Designing an antibody Fv against a heavy-metal-associated domain

How can an antibody cover a surface where charged and greasy side chains sit side by side? This site, on a heavy-metal-associated domain-containing protein from the Parcubacteria group, mixes carboxylates with methionine, valine and isoleucine across helices and nearby loops. Burying the nonpolar groups is favorable, but stripping water from a carboxylate has a cost that the binder must repay.

Target sequence: MPSKSMATSTFKVLHLDCQSCAMVMEGICEDTAGVTKAEVNSGKRIIVVEHEESVTPTALKQALDAEGYPVEVLTTPL

Starting Fv: VH: QVQLKQSGPGLVQPSQSLSITCTVSGFSAGVRMVHWVRQSPGKGLEWLGVISSRGKTYYNTPFTSRLSINKDNSKSQVFFKMNSLQSNDTAIYYCARLAYHLRQKFVYWGQGTLVTVSA VL: DILLTQSPVILSVSPGERVSFSCRASQSVSNHLHWYQQRTNGSPRLLIKYASTLLSGIPSRFSGSGSGTDFTLSINSVESEDIADYYCQQSYSIELTFGAGTKLELK

In silico complex, binder last:
């Protein structure tokens, strides 16, 4: 039974200054094809994204940056 | 081809509960964020609440005691329930994907459910 | 709640005229302000997102401007199909709000 390969990407959130920012950042990621879940942790200032391996961390960063939510790709788990 | 299709009763007696099901098609990864909005001649468009992809809910403050939004991702359905309806709850009720980020290309509204609360 | 005040309540114009709709927010919403059209018996239709971004399929006679608290929707040459109610909506806060609307009608 074939299954899709899944991955998790973590990003450092550089600015988190609006009342709806967490919800918007999660929505931007979740509207990307192949993303199944996105969750902001405001205390750690990170966003964790679960996705198919065909989705790249760079594509997610570009989507967030283009909307004015600058992030950095984290290469190691926190 | 995202579609939001609503079902539920249109006539409600006072003090009864309103239940509307919104069926979402065109998304491949389950039910994404869905808002609920109502429209009445006296109050115009009122945002009622939202349920996120992971099931977190946010309700407009006046409705927190009587509104419940739930979903079933496997059926692509969102369930709206509001208790203790009164005549001033007469309105058209919509489920919708509203504008909340720049990259969102489409906003989708259900066809609306006219809810009349009889005297 | 962030209050959105639309003015005027009614705009009466002749075809071909330029018209502007005002939306003022009770506090800054940055550019998180969107414009909808609603024709009689229809659901709202998004015209402009993020103050000035015209959605695909919306005629180029529509435009939006503003930031912070003061926003304007414009139609540079009104056509009969533009007769509708127009609403602004903010998404800066989690609790979304709409303006009360401006009705566009022909003289």
């Amino acid at each position: 039974m074939p299954s899709k390969s899944m991955a998790t990407s973590t990003f450092k959130v550089l600015h988190l200054d609006c009342q709806s920012c967490a919800m918007v950042m999660e929505g931007i990621c979740e509207d990307t094809a192949g993303v199944t879940k996105a969750e902001v942790n405001s205390g750690k200032r990170i966003i964790v994204v679960e996705h198919e391996e065909s989705v790249t961390p760079t594509a997610l960063k570009q989507a967030l940056d283009a909307e004015g939510y600058p992030v950095e790709v984290l290469t190691t788990p926190l | 081809q995202v579609q939001l299709k609503q079902s539920g009763p249109g006539l409600v007696q006072p003090s009864q509960s309103l239940s509307i099901t919104c069926t979402v098609s065109g998304f491949s990864a389950g039910v994404r964020m869905v808002h609920w909005v109502r429209q009445s001649p006296g109050k115009g468009l009122e945002w009622l609440g939202v349920i996120s992809s992971r099931g977190k809910t946010y309700y407009n403050t006046p409705f927190t005691s009587r509104l419940s939004i739930n979903k079933d991702n496997s059926k692509s359905q969102v369930f709206f329930k509001m208790n203790s309806l009164q005549s001033n709850d007469t309105a058209i009720y919509y489920c919708a994907r509203l504008a909340y980020h720049l990259r969102q290309k489409f906003v989708y509204w259900g066809q609306g459910t006219l809810v009349t609360v009889s005297a | 709640d962030i209050l959105l005040t639309q003015s005027p309540v009614i705009l009466s114009v002749s075809p071909g005229e330029r018209v502007s709709f005002s939306c003022r927010a009770s506090q800054s919403v940055s550019n998180h302000l969107h414009w909808y059209q609603q024709r009689t018996n229809g659901s709202p239709r998004l015209l402009i997102k993020y103050a000035s971004t015209l959605l695909s399929g919306i005629p180029s006679r529509f435009s939006g401007s503003g930031s912070g608290t003061d926003f304007t929707l414009s139609i540079n040459s009104v056509e009969s199909e533009d007769i509708a109610d127009y609403y602004c909506q903010q998404s800066y806060s989690i609790e979304l709000t709409f303006g009360a609307g401006t009705k566009l009608e022909l003289k």

All structures and effects on binding here are computed estimates, and none has been tested experimentally. Binder residues carry HC for heavy chain or LC for light chain; residues without a prefix belong to the target. Numbering runs sequentially along each chain instead of following an antibody scheme. Each step makes a replacement in the parent, the best design so far.

Step 1. What does HC R54K, in CDR-H2, do to binding?

Prediction: Binding stays about the same, and the parent is kept. HC Arg54 forms a salt bridge with Glu26 and rests against Glu39. Lysine keeps the bridge and gives up the packing, suggesting that either cation serves here.

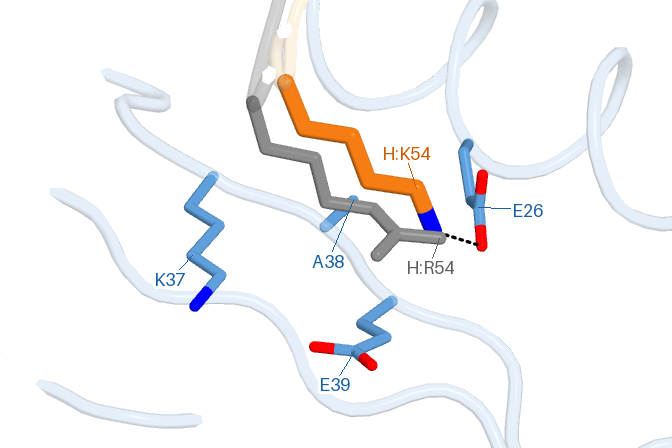
HC R54K near Glu26 and Glu39, with the old side chain gray, the new one orange and target residues blue. These views use one predicted model apiece and draw its polar contacts as dashes; only those that persist from model to model count as bonds in the text.

Step 2. How does LC I94L, in CDR-L3, compare with the parent?

Prediction: The two are about level, so isoleucine stays. LC Ile94 lies against Ser20. Leucine also reaches Met23, as does HC Val50 in this variant, but the extra nonpolar contact brings no evident gain.

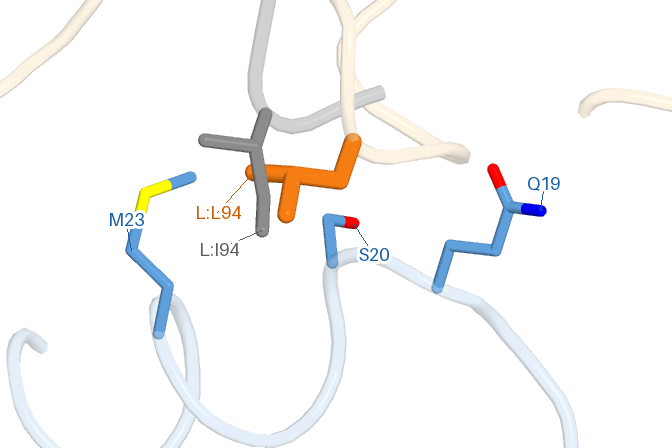
LC I94L with Gln19, Ser20 and Met23.

Step 3. What follows from HC L102R, in CDR-H3?

Prediction: Binding is essentially unchanged, and the replacement is dropped. Like leucine, arginine packs against Glu67 and hydrogen-bonds to it through its own backbone, while HC Arg103 picks up Ala66. The added charge finds no salt bridge, which may be why it adds little.

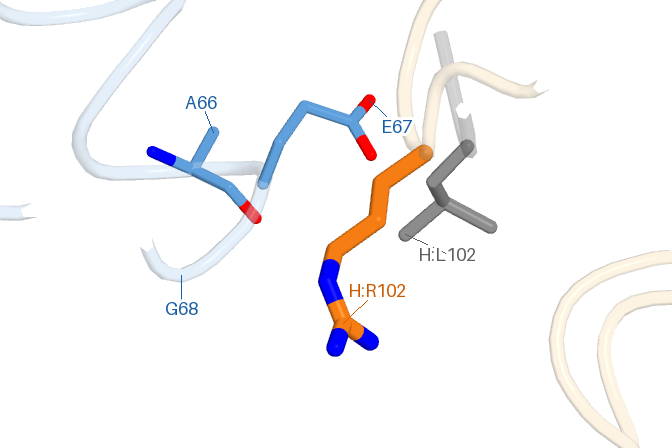
HC L102R with Ala66, Glu67 and Gly68.

Step 4. What is the effect of LC Y92V, in CDR-L3?

Prediction: There is no clear change, and the parent stands. LC Tyr92 covers Cys18 and Gln19 and uses its backbone to hydrogen-bond with Ser20. Valine holds no lasting contact, although HC His101 now meets Gly27. The contacts do not explain why the loss costs so little.

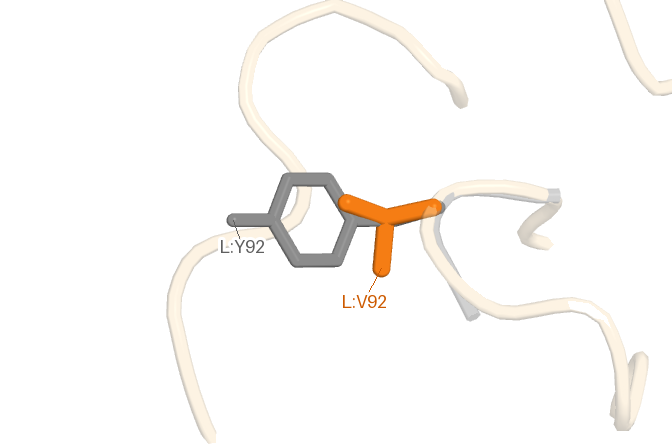
LC Y92V, with the old binder overlaid on the new pose and no target residue near enough to draw.

Step 5. Does HC Y100M, in CDR-H3, alter binding?

Prediction: Not appreciably, so tyrosine remains. HC Tyr100 lies over Gly27 and hydrogen-bonds to Asp31, whereas methionine only grazes Met23 and Val24. The bond may be dispensable because other HC residues also engage Asp31 in this parent.

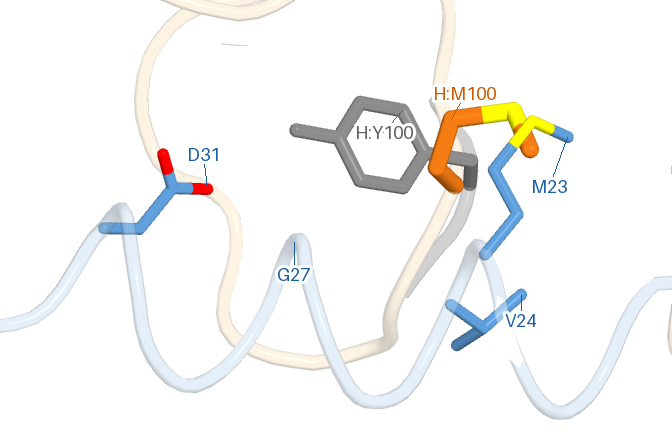
HC Y100M with Met23, Val24, Gly27 and Asp31.

Step 6. How does LC Y92L fare?

Prediction: It roughly matches the parent and is set aside. Leucine, like valine, loses the tyrosine's contacts with Cys18, Gln19 and Ser20, while HC Val50 gains Met23. Together, these variants suggest that this parent depends little on the aromatic ring.

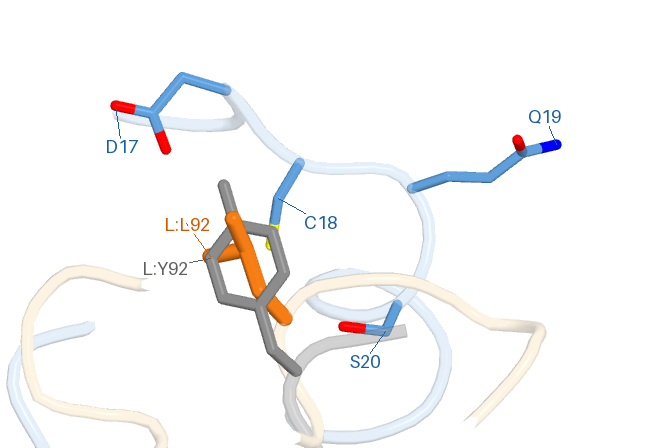
LC Y92L with Asp17, Cys18, Gln19 and Ser20.

Step 7. What happens with LC S93D, also in CDR-L3?

Prediction: Binding holds about steady, and serine is retained. LC Ser93 merely brushes Gln19 and Ser20, and aspartate makes no persistent contact. A carboxylate is probably tolerated at this edge because it can stay in water.

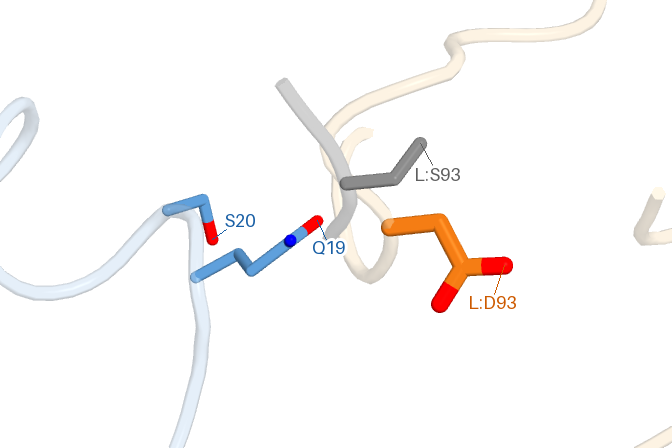
LC S93D with Gln19 and Ser20.

Step 8. What does LC H32V, in CDR-L1, do?

Prediction: The replacement is predicted to impair binding and is discarded. LC His32 has only a glancing contact with Tyr69, yet the valine variant cannot be placed on the target with confidence. So faint a contact does not account for the result; histidine may help shape the neighboring loops.

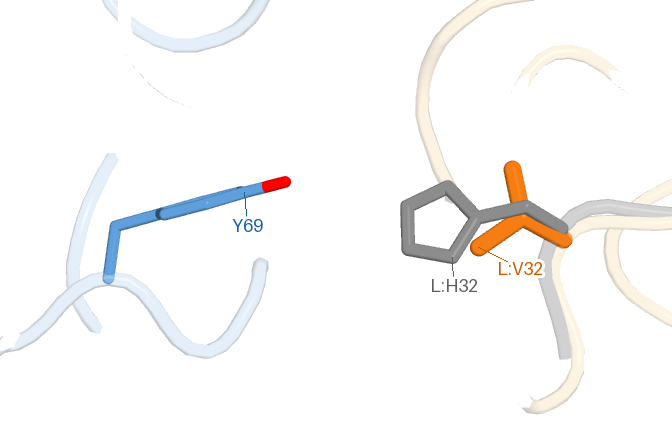
LC H32V near Tyr69, with the variant overlaid on the earlier design's pose.

Step 9. What comes of HC S52R, in CDR-H2?

Prediction: Binding is predicted to improve greatly, and this variant becomes the parent. HC Ser52 has no stable contact with the target. Arginine lies along Met23 and Glu26 and forms salt bridges with Glu26 and Glu30. Its shape plausibly suits this helix, with a hydrocarbon stem for the methionine and a broad cationic tip for glutamates a turn apart.

The surrounding interface also shifts. HC Ser53 gains a hydrogen bond to Asp31, the HC Arg54 backbone bonds to Glu30, and HC Arg103 meets Ala66. HC Arg97 loses its salt bridge with Asp31, and HC Leu102 its backbone bond to Glu67.

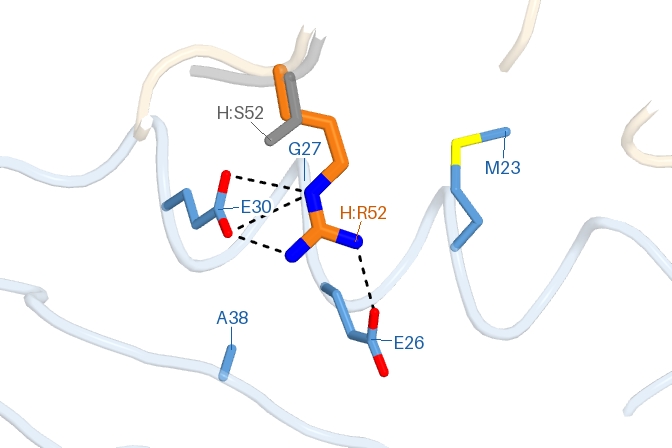
HC S52R with Met23, Glu26 and Glu30, the old binder overlaid on the new pose.

Step 10. How does the new parent respond to HC H101R, in CDR-H3?

Prediction: The replacement is predicted to improve binding and is carried forward with HC S52R. In the parent, HC His101 packs against Glu67 and hydrogen-bonds to it. Arginine packs against Ile28 as well and forms salt bridges with Asp31 and Glu67. Being longer and reliably charged, it probably does better at linking acids on separate helices. HC Leu102 also recovers its backbone bond to Glu67, and HC Ser53 settles against Glu30.

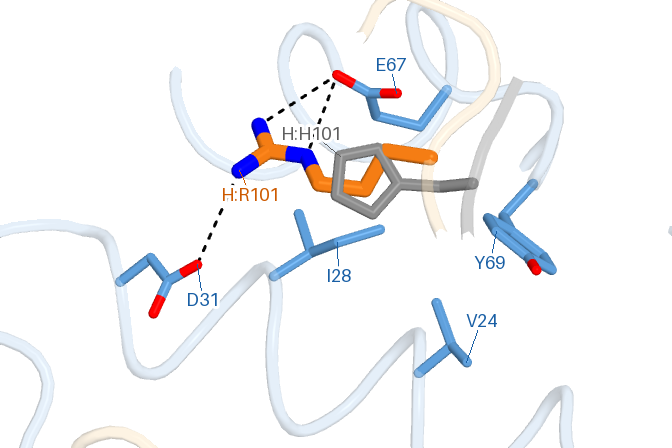
HC H101R with Ile28, Asp31 and Glu67.

Step 11. Does HC M33F, in CDR-H1, make a difference?

Prediction: Very little, and methionine stays. HC Met33 rests on Met23, and phenylalanine extends that contact to Gly27. HC Arg52 adds packing with Glu30, while HC Arg54 loses a hydrogen bond to the Thr36 backbone. Either nonpolar side chain seems adequate.

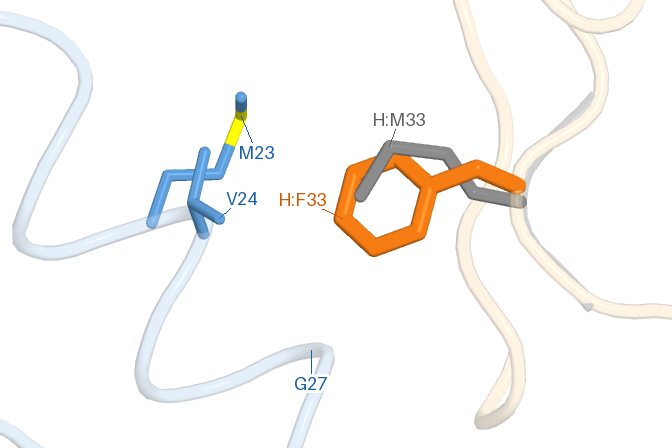
HC M33F with Met23, Val24 and Gly27.

Step 12. What does HC L102R do in the present parent?

Prediction: Binding is again about unchanged, so leucine is kept. Arginine preserves leucine's contacts with Glu67, adds a hydrogen bond to that residue's backbone and now forms a salt bridge with Asp17. However, HC Ser53 loses its packing with Glu30, and HC Arg54 its backbone bond there. These changes may cancel, so a new salt bridge need not mean a better design.

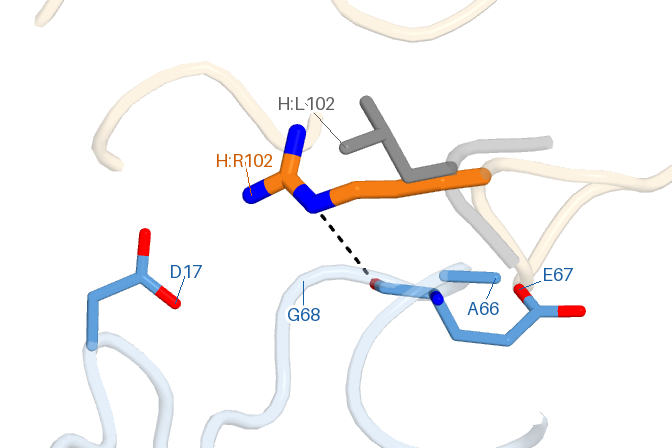
HC L102R with Asp17, Ala66 and Glu67.

Step 13. What is the result of HC R54D?

Prediction: This replacement is predicted to impair binding severely and is rejected. HC Arg54 packs against Glu30, bonds to it through its own backbone and hydrogen-bonds to the Thr36 backbone. Aspartate sustains none of this, perhaps because it is short and repelled by the acidic helix.

The disturbance spreads. HC Ser53 loses its bond to Asp31, HC Arg101 its salt bridge with Glu67, and HC Arg103 its packing there. Renewed contacts of HC Arg32 with the Glu30 backbone and HC Arg97 with Asp31 evidently do not compensate.

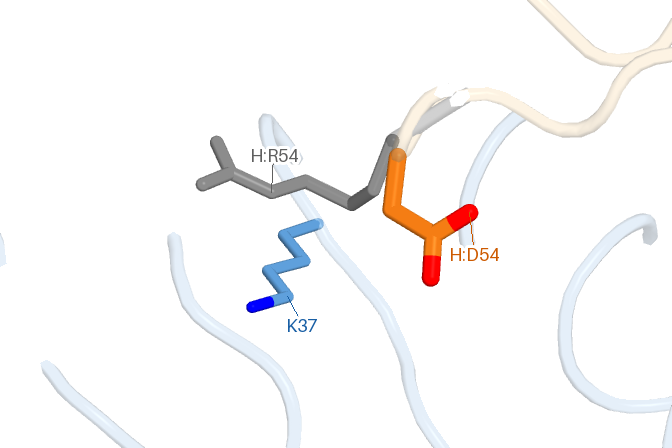
HC R54D near Lys37, with the old binder overlaid on the new pose.

Step 14. How does LC S93T compare?

Prediction: It is on a par with the parent, which is retained. Serine only skims Gln19 and Ser20, while threonine, with its extra methyl group, packs against Gln19. As with aspartate earlier, this peripheral position appears to matter little.

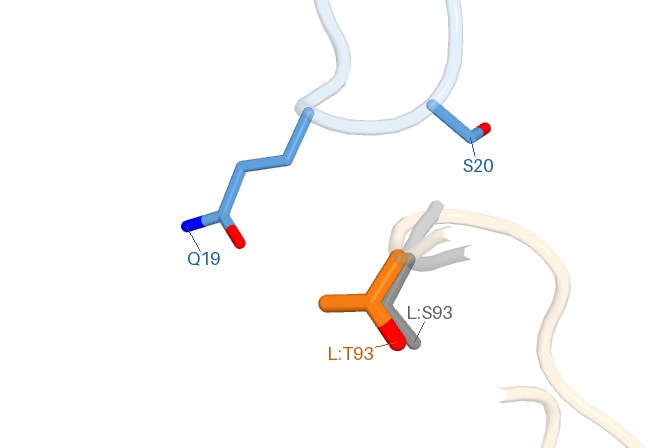
LC S93T with Gln19 and Ser20.

Step 15. What does HC R54K do in this background?

Prediction: Binding scarcely shifts, and arginine stays. Lysine keeps arginine's contacts with Glu30, packs against Thr36 and hydrogen-bonds to the backbone of Val35 instead of Thr36. HC Arg52 also gains packing with Glu30. Given the aspartate result, a long, positive hydrogen-bond donor seems to be what suits this position.

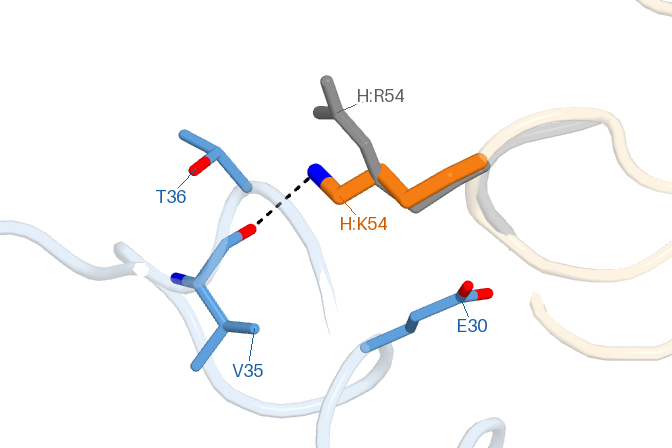
HC R54K with Glu30, Val35 and Thr36.

Step 16. What happens with HC R52Y?

Prediction: Tyrosine is predicted to impair binding sharply, so the parent stands. It still packs against Met23 and Glu26 and adds a hydrogen bond to the Met23 backbone, but cannot reproduce arginine's salt bridges with Glu26 and Glu30. HC Ser53 loses Glu30 and Asp31, and HC Leu102 its packing with Glu67, although LC Tyr92 gains a bond to the Asp17 backbone. Since both serine and tyrosine trail arginine, charge probably matters here beyond filling space.

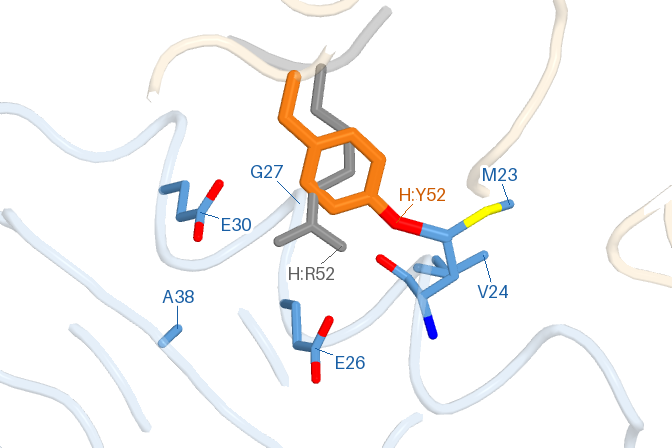
HC R52Y with Met23, Glu26 and Glu30, the old binder overlaid on the new pose.

The best design overall is HC S52R + H101R. It is predicted to bind far better than the starting Fv, with moderate confidence in the modeled interface.

Final Fv: VH: QVQLKQSGPGLVQPSQSLSITCTVSGFSAGVRMVHWVRQSPGKGLEWLGVIRSRGKTYYNTPFTSRLSINKDNSKSQVFFKMNSLQSNDTAIYYCARLAYRLRQKFVYWGQGTLVTVSA VL: DILLTQSPVILSVSPGERVSFSCRASQSVSNHLHWYQQRTNGSPRLLIKYASTLLSGIPSRFSGSGSGTDFTLSINSVESEDIADYYCQQSYSIELTFGAGTKLELK

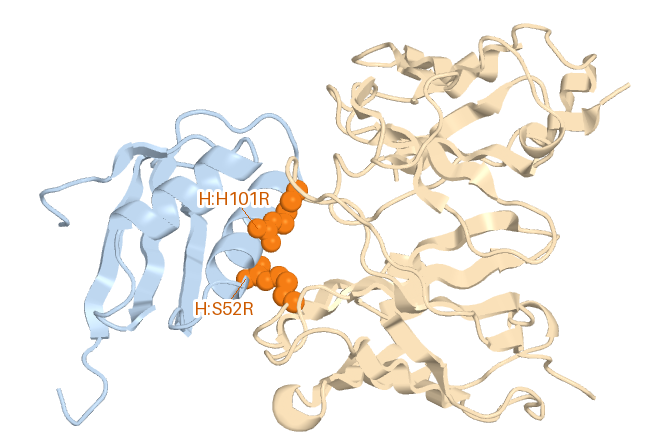
The final complex, with the target pale blue, the binder pale orange and HC S52R + H101R as orange spheres.

The predictions favor long cations placed where they can pack against a helix and pair with its acids: HC Arg52 for Met23, Glu26 and Glu30, and HC Arg101 for Ile28, Asp31 and Glu67. They accept arginine or lysine at HC position 54, and methionine or phenylalanine at HC position 33, over Met23. They also favor keeping LC His32, which meets Asp17 and Cys18 in the final model.

Positive charge does not help everywhere, as HC position 102 shows, and the replacements tried at HC position 100 and LC positions 92 to 94 change little in the parents tested. The choices to avoid, on these predictions, are aspartate at HC position 54, valine at LC position 32, and giving up arginine at HC position 52 for an uncharged side chain such as serine or tyrosine.